Scientist: The target is a DUF427 domain-containing protein from an uncultured Shewanella species: MSELTQHYADIKPSSQHVQFMLDGVIVANSHQALILKEVSPKGEFPPVWYIPVGDIIGTYLDKTNLHTFCPIKGEASYYSMNVNGTVYDNIVWYYSDPLPPVAAIKGYVSFDLSRVSHSIIS

The starting design is an 88-residue minibinder: GISVKEFFDLLKENEEEIVDFLAEDGNIQEFAYEVYQALLKIAKESGESGLTEEEEEEFEDFMERIYIKYAEKKGLPDDVVIFLREFR

The two are predicted to dock like this:
Amino acid sequence: MSELTQHYADIKPSSQHVQFMLDGVIVANSHQALILKEVSPKGEFPPVWYIPVGDIIGTYLDKTNLHTFCPIKGEASYYSMNVNGTVYDNIVWYYSDPLPPVAAIKGYVSFDLSRVSHSIIS
Amino acid sequence: GISVKEFFDLLKENEEEIVDFLAEDGNIQEFAYEVYQALLKIAKESGESGLTEEEEEEFEDFMERIYIKYAEKKGLPDDVVIFLREFR
Repeated sequence: MSELTQHYADIKPSSQHVQFMLDGVIVANSHQALILKEVSPKGEFPPVWYIPVGDIIGTYLDKTNLHTFCPIKGEASYYSMNVNGTVYDNIVWYYSDPLPPVAAIKGYVSFDLSRVSHSIIS
Repeated sequence: GISVKEFFDLLKENEEEIVDFLAEDGNIQEFAYEVYQALLKIAKESGESGLTEEEEEEFEDFMERIYIKYAEKKGLPDDVVIFLREFR
């Protein structure tokens, strides 16, 4: 951790089995999660789960036109999910070319946890 | 040293040159990263722990304006780009 940076992220692998659910459907299941913890001058924020994109199951992803930019992570792209006929817009994001502080999340996705629930399975 | 406001003023004064550079040979996300790190360093040298909410918004507004002009020069598709202060 650099003393010159007041906005940074720590990424740690998790050995926990994590399961994500939306609208009663299991949408992802992973033993290979990364937990990203971001610290800013305004404080620490809740950890964010990132899982390999290949661990998404049972859903259809549609890329959307939303792009957001984080100054330490880079440009995020978004998917919507269609679950039981309901479309949940911009509920999954990923960084196709993450910036150096978070290079490890390349190939990983994260979920909007205000809509997607998660559970640790043993 | 230079203040956060003075640095923003310099960036805005050179906006067209910055857009031209980025459209020709630059990398817009690396540029954004370097600008943000510079702002944090300037704030730290002034005795602050980081940027104010207003300064964060000003950075986001500046980068959005740069992206729009960059995208026009590159002929990129109409996509929605929003800088987020929330961490994802």

How does it sit on the target?

Colleague: The prediction finds no reliable placement for it. All structures and outcomes here come from computer modelling, with no binding measured. Each step is compared with the baseline, the best design so far.

Scientist: Is the binder with p.Phe87Gly predicted to bind better?

Colleague: No, it is predicted to be comparable, so the baseline stays. With the ring gone, this loop residue's backbone hydrogen-bonds to target Glu38, for no clear gain.

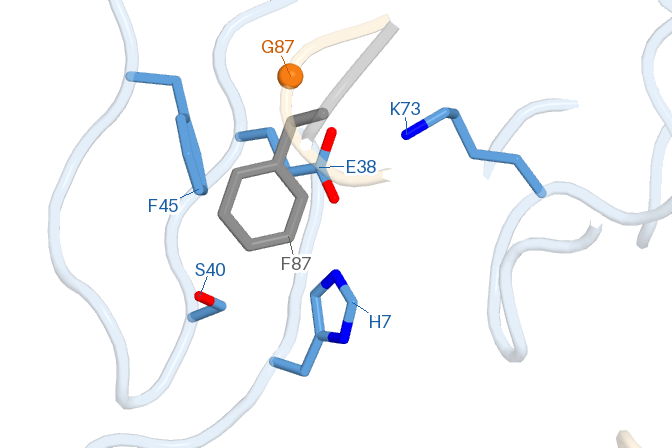
The p.Phe87Gly site near target His7, Glu38 and Phe45, with the old side chain gray, the new one orange and target residues blue. Here and below, any dashes link polar atoms that lie close in one sampled model; the description keeps to bonds found in a majority of the models.

Scientist: Where does p.Ile82Leu stand relative to the baseline?

Colleague: Behind it, in the prediction. Neither version docks convincingly, so contacts cannot explain this. Isoleucine's beta-branching may suit this strand position better.

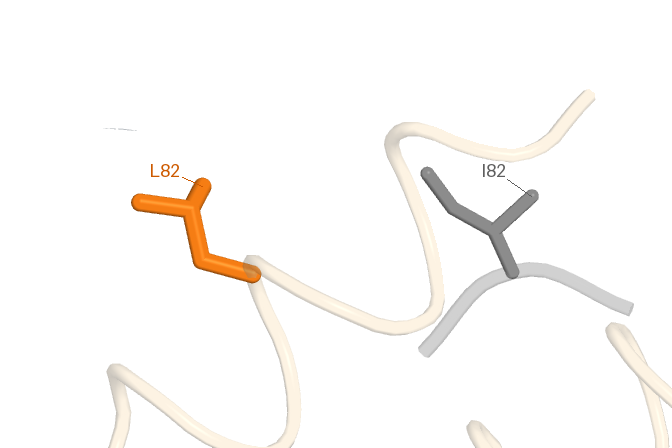
The p.Ile82Leu site, with the old binder overlaid on the new pose and no target residue close enough to draw.

Scientist: Keep or toss p.Phe87Met?

Colleague: Either; predicted binding is about the same, and the baseline stays. A flexible hydrophobic side chain in place of the ring leaves the placement unresolved.

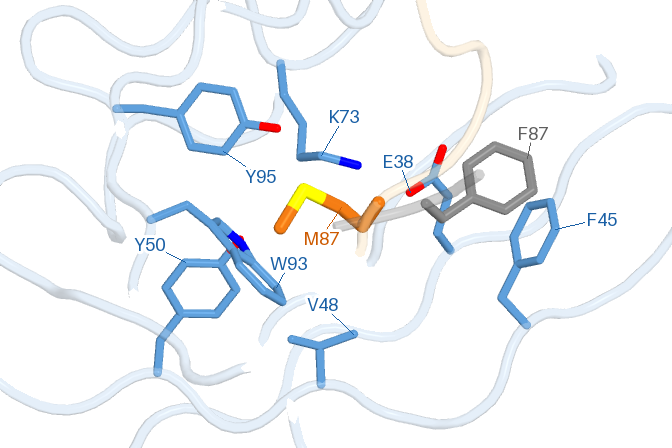
The p.Phe87Met site near target Glu38, Phe45 and Trp93.

Scientist: How does p.Tyr33Arg + p.Tyr36Leu + p.Phe83Tyr stack up?

Colleague: It is predicted to fall behind. The binder's second helix loses two aromatic rings and its strand gains a hydroxyl, but with no trustworthy pose, the cause is unclear.

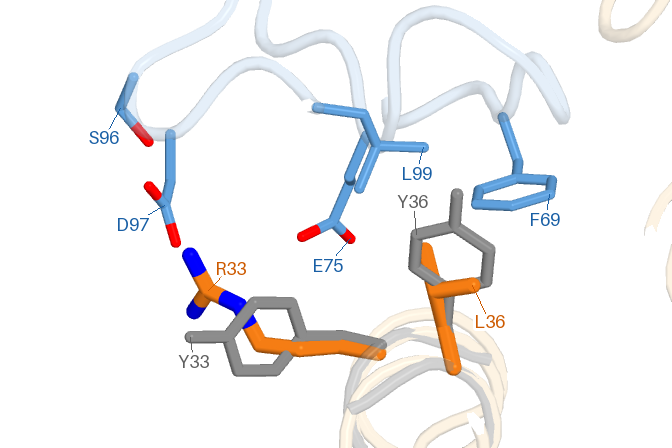
The p.Tyr33Arg and p.Tyr36Leu sites near target Phe69, Asp97 and Leu99, with the old binder overlaid on the new pose.

Scientist: Is p.Asp79Lys predicted to be the better binder?

Colleague: Yes, predicted better, and it becomes the baseline. The binder now has a definite pose, with this loop lysine resting against target His67. Target Glu75 is nearby, so replacing a negative charge with a positive one plausibly helps.

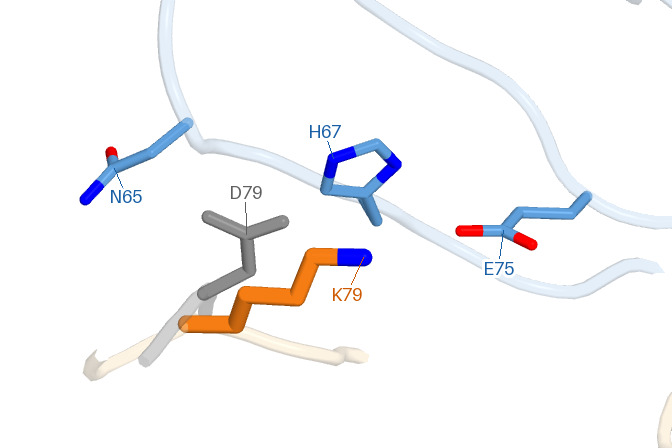
The p.Asp79Lys site near target Asn65, His67 and Glu75.

Scientist: Where does p.Tyr67Phe stand against that baseline?

Colleague: Behind it, by prediction. Binder Tyr67, in the third helix, lies against target Phe69, and without its hydroxyl the pose becomes uncertain. Phenylalanine could pack similarly, so the contacts offer no explanation.

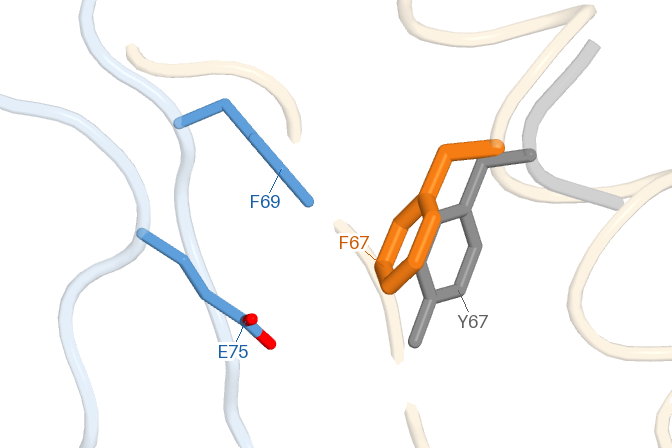
The p.Tyr67Phe site near target Phe69 and Glu75.

Scientist: Keep or toss p.Tyr67Phe + p.Leu84Ile + p.Arg88Tyr?

Colleague: Toss; predicted binding is far worse, with no dependable pose. In the baseline, binder Leu84 packs against target Thr68 and pairs backbones with target Phe69. Binder Arg88 lies on target Trp93, its backbone hydrogen-bonding to target Tyr50, Lys73 and Tyr95. Disturbing either may add to the cost of p.Tyr67Phe.

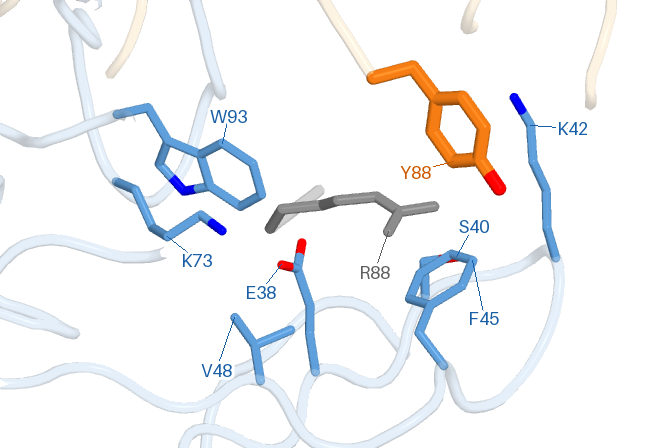
The p.Arg88Tyr site near target Glu38, Lys73 and Trp93, with the variant overlaid on the earlier pose.

Scientist: How does p.Leu84Met stack up?

Colleague: Roughly level in the model, so the baseline stays. Methionine preserves the packing on target Thr68 and the backbone bond to target Phe69, suggesting room for a similar hydrophobic residue. Meanwhile, contact with target Ile72 passes from binder Tyr36 to Tyr33.

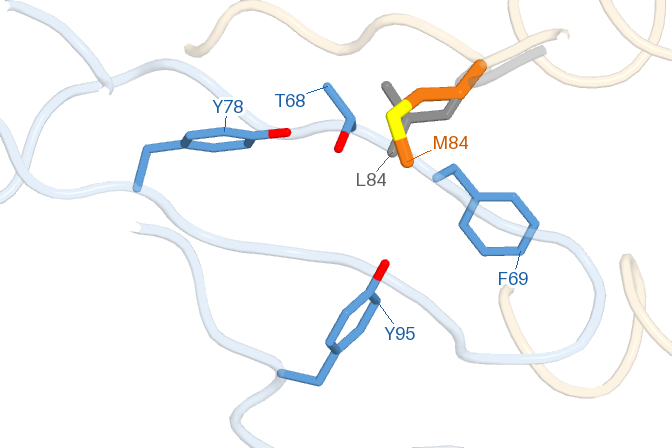
The p.Leu84Met site near target Thr68, Phe69 and Tyr78.

Scientist: Is p.Phe87His predicted to bind better?

Colleague: No, predicted comparable, and it is not adopted. Binder Phe87 contacts target His7, Glu38, Cys70 and Pro71, whereas histidine only grazes target Lys73. Binder Tyr67 gains a hydrogen bond to target Glu75, while binder Tyr36 loses one to target His7 and binder Leu84 leaves target Thr68. The ring at 87 seems dispensable despite its contacts.

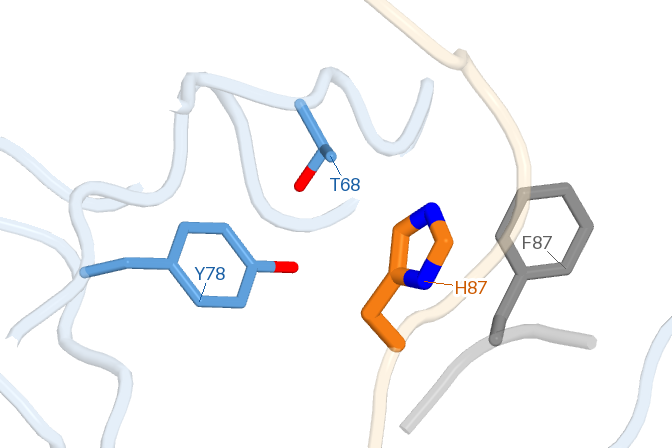
The p.Phe87His site near target Thr68 and Tyr78, with the old binder overlaid on the new pose.

Scientist: Where does p.Val81Lys stand?

Colleague: Far behind the baseline, the model says. Binder Val81 sits in the strand against target Phe69, and with lysine the pose is no longer reliable. A long, charged side chain probably fits poorly where a compact hydrophobic one covers that ring.

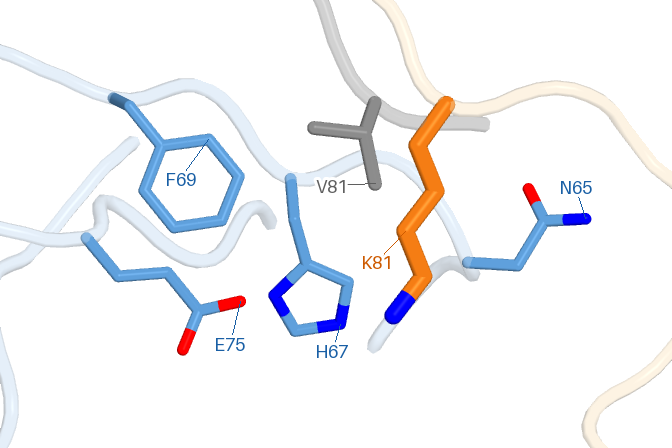
The p.Val81Lys site near target His67, Phe69 and Glu75.

Scientist: Keep or toss p.Tyr33Met + p.Arg85Lys + p.Arg88Lys?

Colleague: Toss; binding is predicted to worsen greatly, and the placement becomes uncertain. The binder gives up Tyr33's ring on target Leu99 and Pro101, and Arg88's flat guanidinium group near target Trp93. Position 85, previously close to target Lys42, stays positive. The blame cannot be divided.

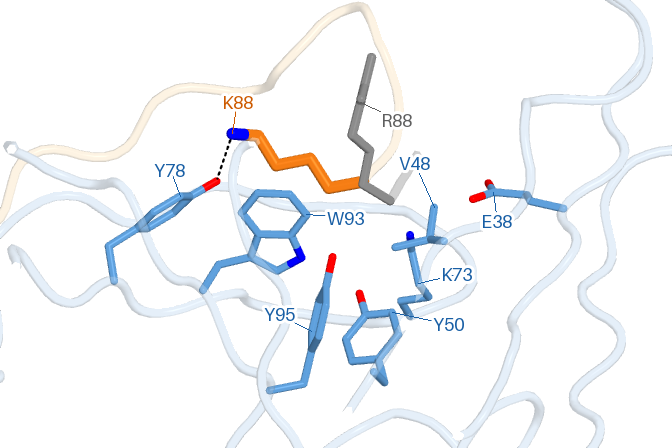
The p.Arg88Lys site near target Glu38, Tyr78 and Trp93.

Scientist: How does p.Tyr67Trp stack up?

Colleague: Ahead in the prediction, making it the new baseline. The larger ring packs against target Glu75, where tyrosine met target Phe69. Binder Leu40 also reaches target Thr5, and binder Arg88 packs and hydrogen-bonds with target Tyr78, so the benefit may come from a wider resettling.

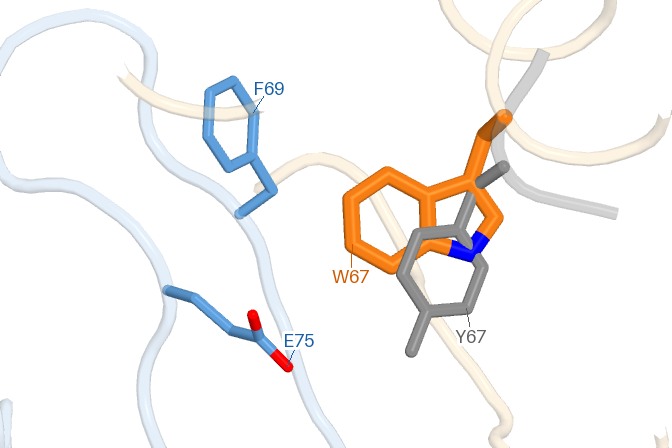
The p.Tyr67Trp site near target Phe69 and Glu75.

Scientist: Is p.Phe83Asn predicted to be the better binder?

Colleague: No, predicted worse. Both residues only brush target Phe69, so direct contacts say little. The large hydrophobic ring may help hold the binder's strand in place.

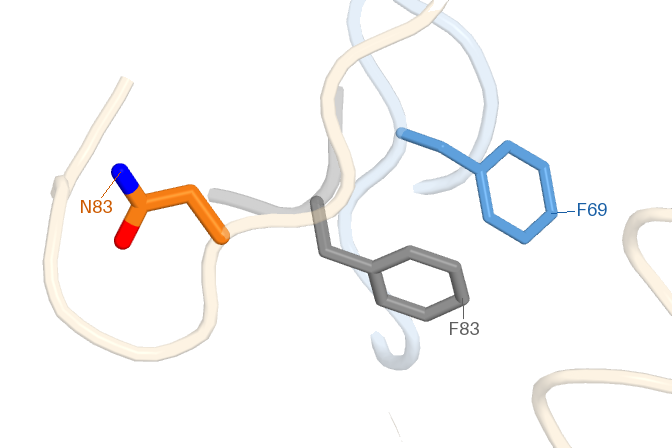
The p.Phe83Asn site near target Phe69.

Scientist: Where does p.Gln29Lys + p.Glu53Trp + p.Phe83Val stand?

Colleague: Predicted far behind, without a credible pose. Binder Gln29 packs on target Phe69 and Leu99 and hydrogen-bonds to the backbone of target Glu75 and Asp97, which lysine may not reproduce. But the binder also loses Phe83's ring and Glu53's negative charge at the fringe of target Lys42, so no single cause is established.

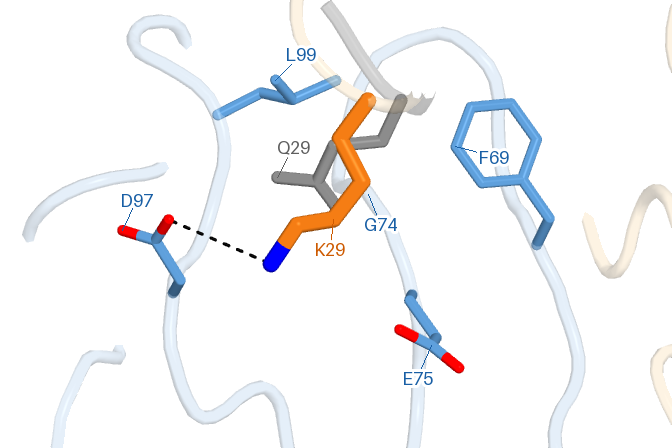
The p.Gln29Lys site near target Phe69, Glu75, Asp97 and Leu99.

Scientist: Keep or toss p.Lys41Gln + p.Asp78Lys + p.Phe87Gly?

Colleague: Keep; predicted binding improves greatly, and this becomes the baseline. Binder position 41 has no lasting target contact either way, 78 loses a faint touch on target Asn65, and 87 goes from packing on target Phe45 to skimming target Glu38, Phe45 and Val48. Binder Glu56 gains a salt bridge to target Lys42, while binder Leu40 and Leu84 stop packing on target Thr5 and Phe69, respectively.

Scientist: Which mutation is responsible?

Colleague: None is isolated here. Glycine may let the tail settle differently, though alone it made no clear difference in the starting design.

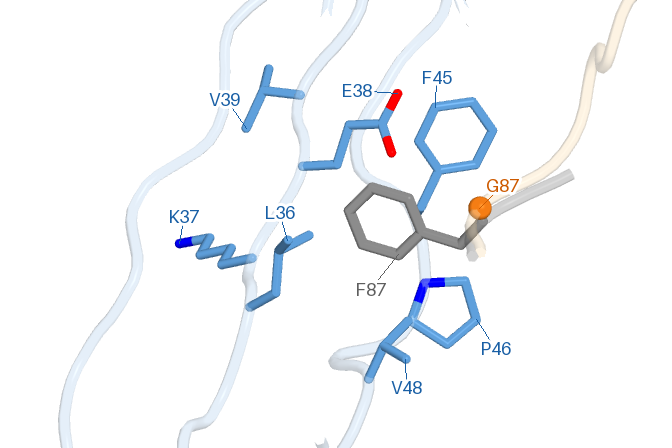
The p.Phe87Gly site near target Glu38, Phe45 and Val48.

Scientist: How does p.Tyr36Phe + p.Lys44Arg + p.Leu84Lys stack up?

Colleague: Far behind, as modelled. Binder Phe36 still packs on target His7, Pro71 and Ile72, but lacks the hydrogen bond to His7. Binder Lys84 loses leucine's contacts with target Thr68 and Phe69, and binder Arg88 loses hydrogen bonds to target Tyr78 and Tyr95. Binder position 44, formerly just grazing target Gln6, now bonds to the backbone of target Glu3 and Leu4, which apparently cannot compensate.

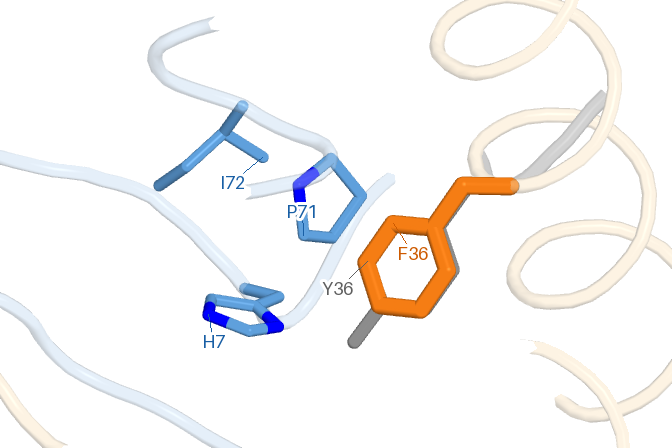
The p.Tyr36Phe site near target His7, Pro71 and Ile72.

Scientist: Is p.Asp25Ser + p.Gln37Leu + p.Trp67Phe predicted to bind better?

Colleague: Yes, predicted better, and all three are carried forward. Binder position 25 stays clear of the target, and 37 loses light contact with target His7 and Ile72. Binder Phe67 packs on target Phe69, as tryptophan does in the preceding baseline, and binder Arg85 moves near the like-charged target Lys42. These contacts do not explain the gain. Phenylalanine at 67 was unfavorable earlier, so its effect may depend on the surrounding sequence.

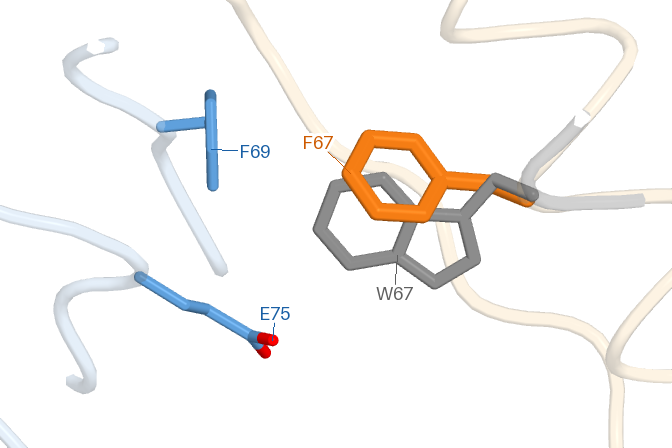
The p.Trp67Phe site near target Phe69 and Glu75.

Scientist: Where does p.Phe83Val stand?

Colleague: Far behind in predicted binding. Binder Phe83 now packs on target Phe69, which valine hardly reaches. The neighbors shift: binder Leu84 moves from target Thr68 to Pro71, and binder Arg85 leaves target Lys42 to contact target Thr68 and the backbone of Phe69. Since asparagine also fared worse, this position seems to need bulk as well as hydrophobicity.

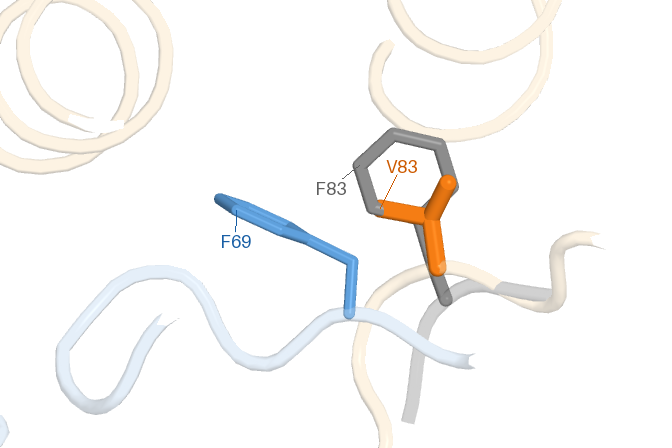
The p.Phe83Val site near target Phe69.

Scientist: Which design comes out best overall?

Colleague: The one with p.Asp25Ser + p.Gln37Leu + p.Lys41Gln + p.Tyr67Phe + p.Asp78Lys + p.Asp79Lys + p.Phe87Gly. It has a confident interface and is predicted to bind far better than the start: GISVKEFFDLLKENEEEIVDFLAESGNIQEFAYEVYLALLQIAKESGESGLTEEEEEEFEDFMERIFIKYAEKKGLPKKVVIFLREGR

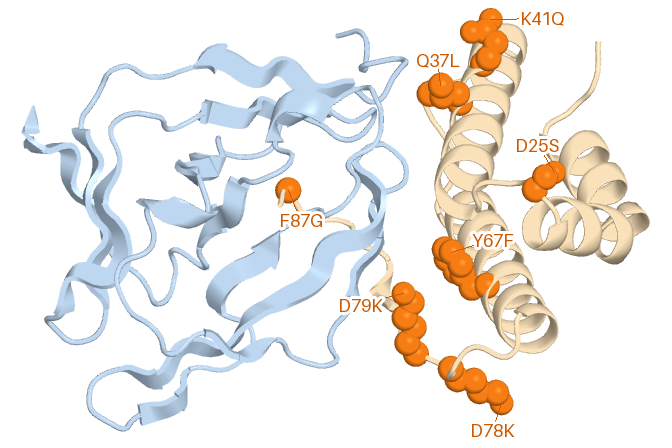
The final complex, with the target pale blue, the binder pale orange and side chains that differ from the start as orange spheres.

Scientist: So what does this target want from a binder?

Colleague: The predictions favor enclosing target Phe69 with binder Gln29, Ala32, Phe67, Val81 and Phe83, while binder Ile82 and Leu84 pair backbones with the target strand at His67 and Phe69. That suggests compact, beta-branched residues at 81 and 82, a large ring at 83, leucine or methionine at 84, and an aromatic at 67 chosen in context.

Next to this, binder Tyr33, Tyr36 and Phe59 cover the target's hydrophobic loop patch of Pro71, Ile72, Leu99 and Pro101. Binder Gln29 and Tyr36 add hydrogen bonds, and binder Arg88 holds the tail near target Tyr78 and Trp93, although the changes at 29, 33, 36 and 88 were only tested in combination. Around the rim, the models favor complementary charges: binder Lys79 with target Glu75, and binder Glu53 and Glu56 with target Lys42.

Binder position 87 needs no large side chain. The predictions argue most clearly against lysine at 81, a small side chain at 83 and an acid at 79, and they caution against trading central packing for hydrogen bonds at the edge.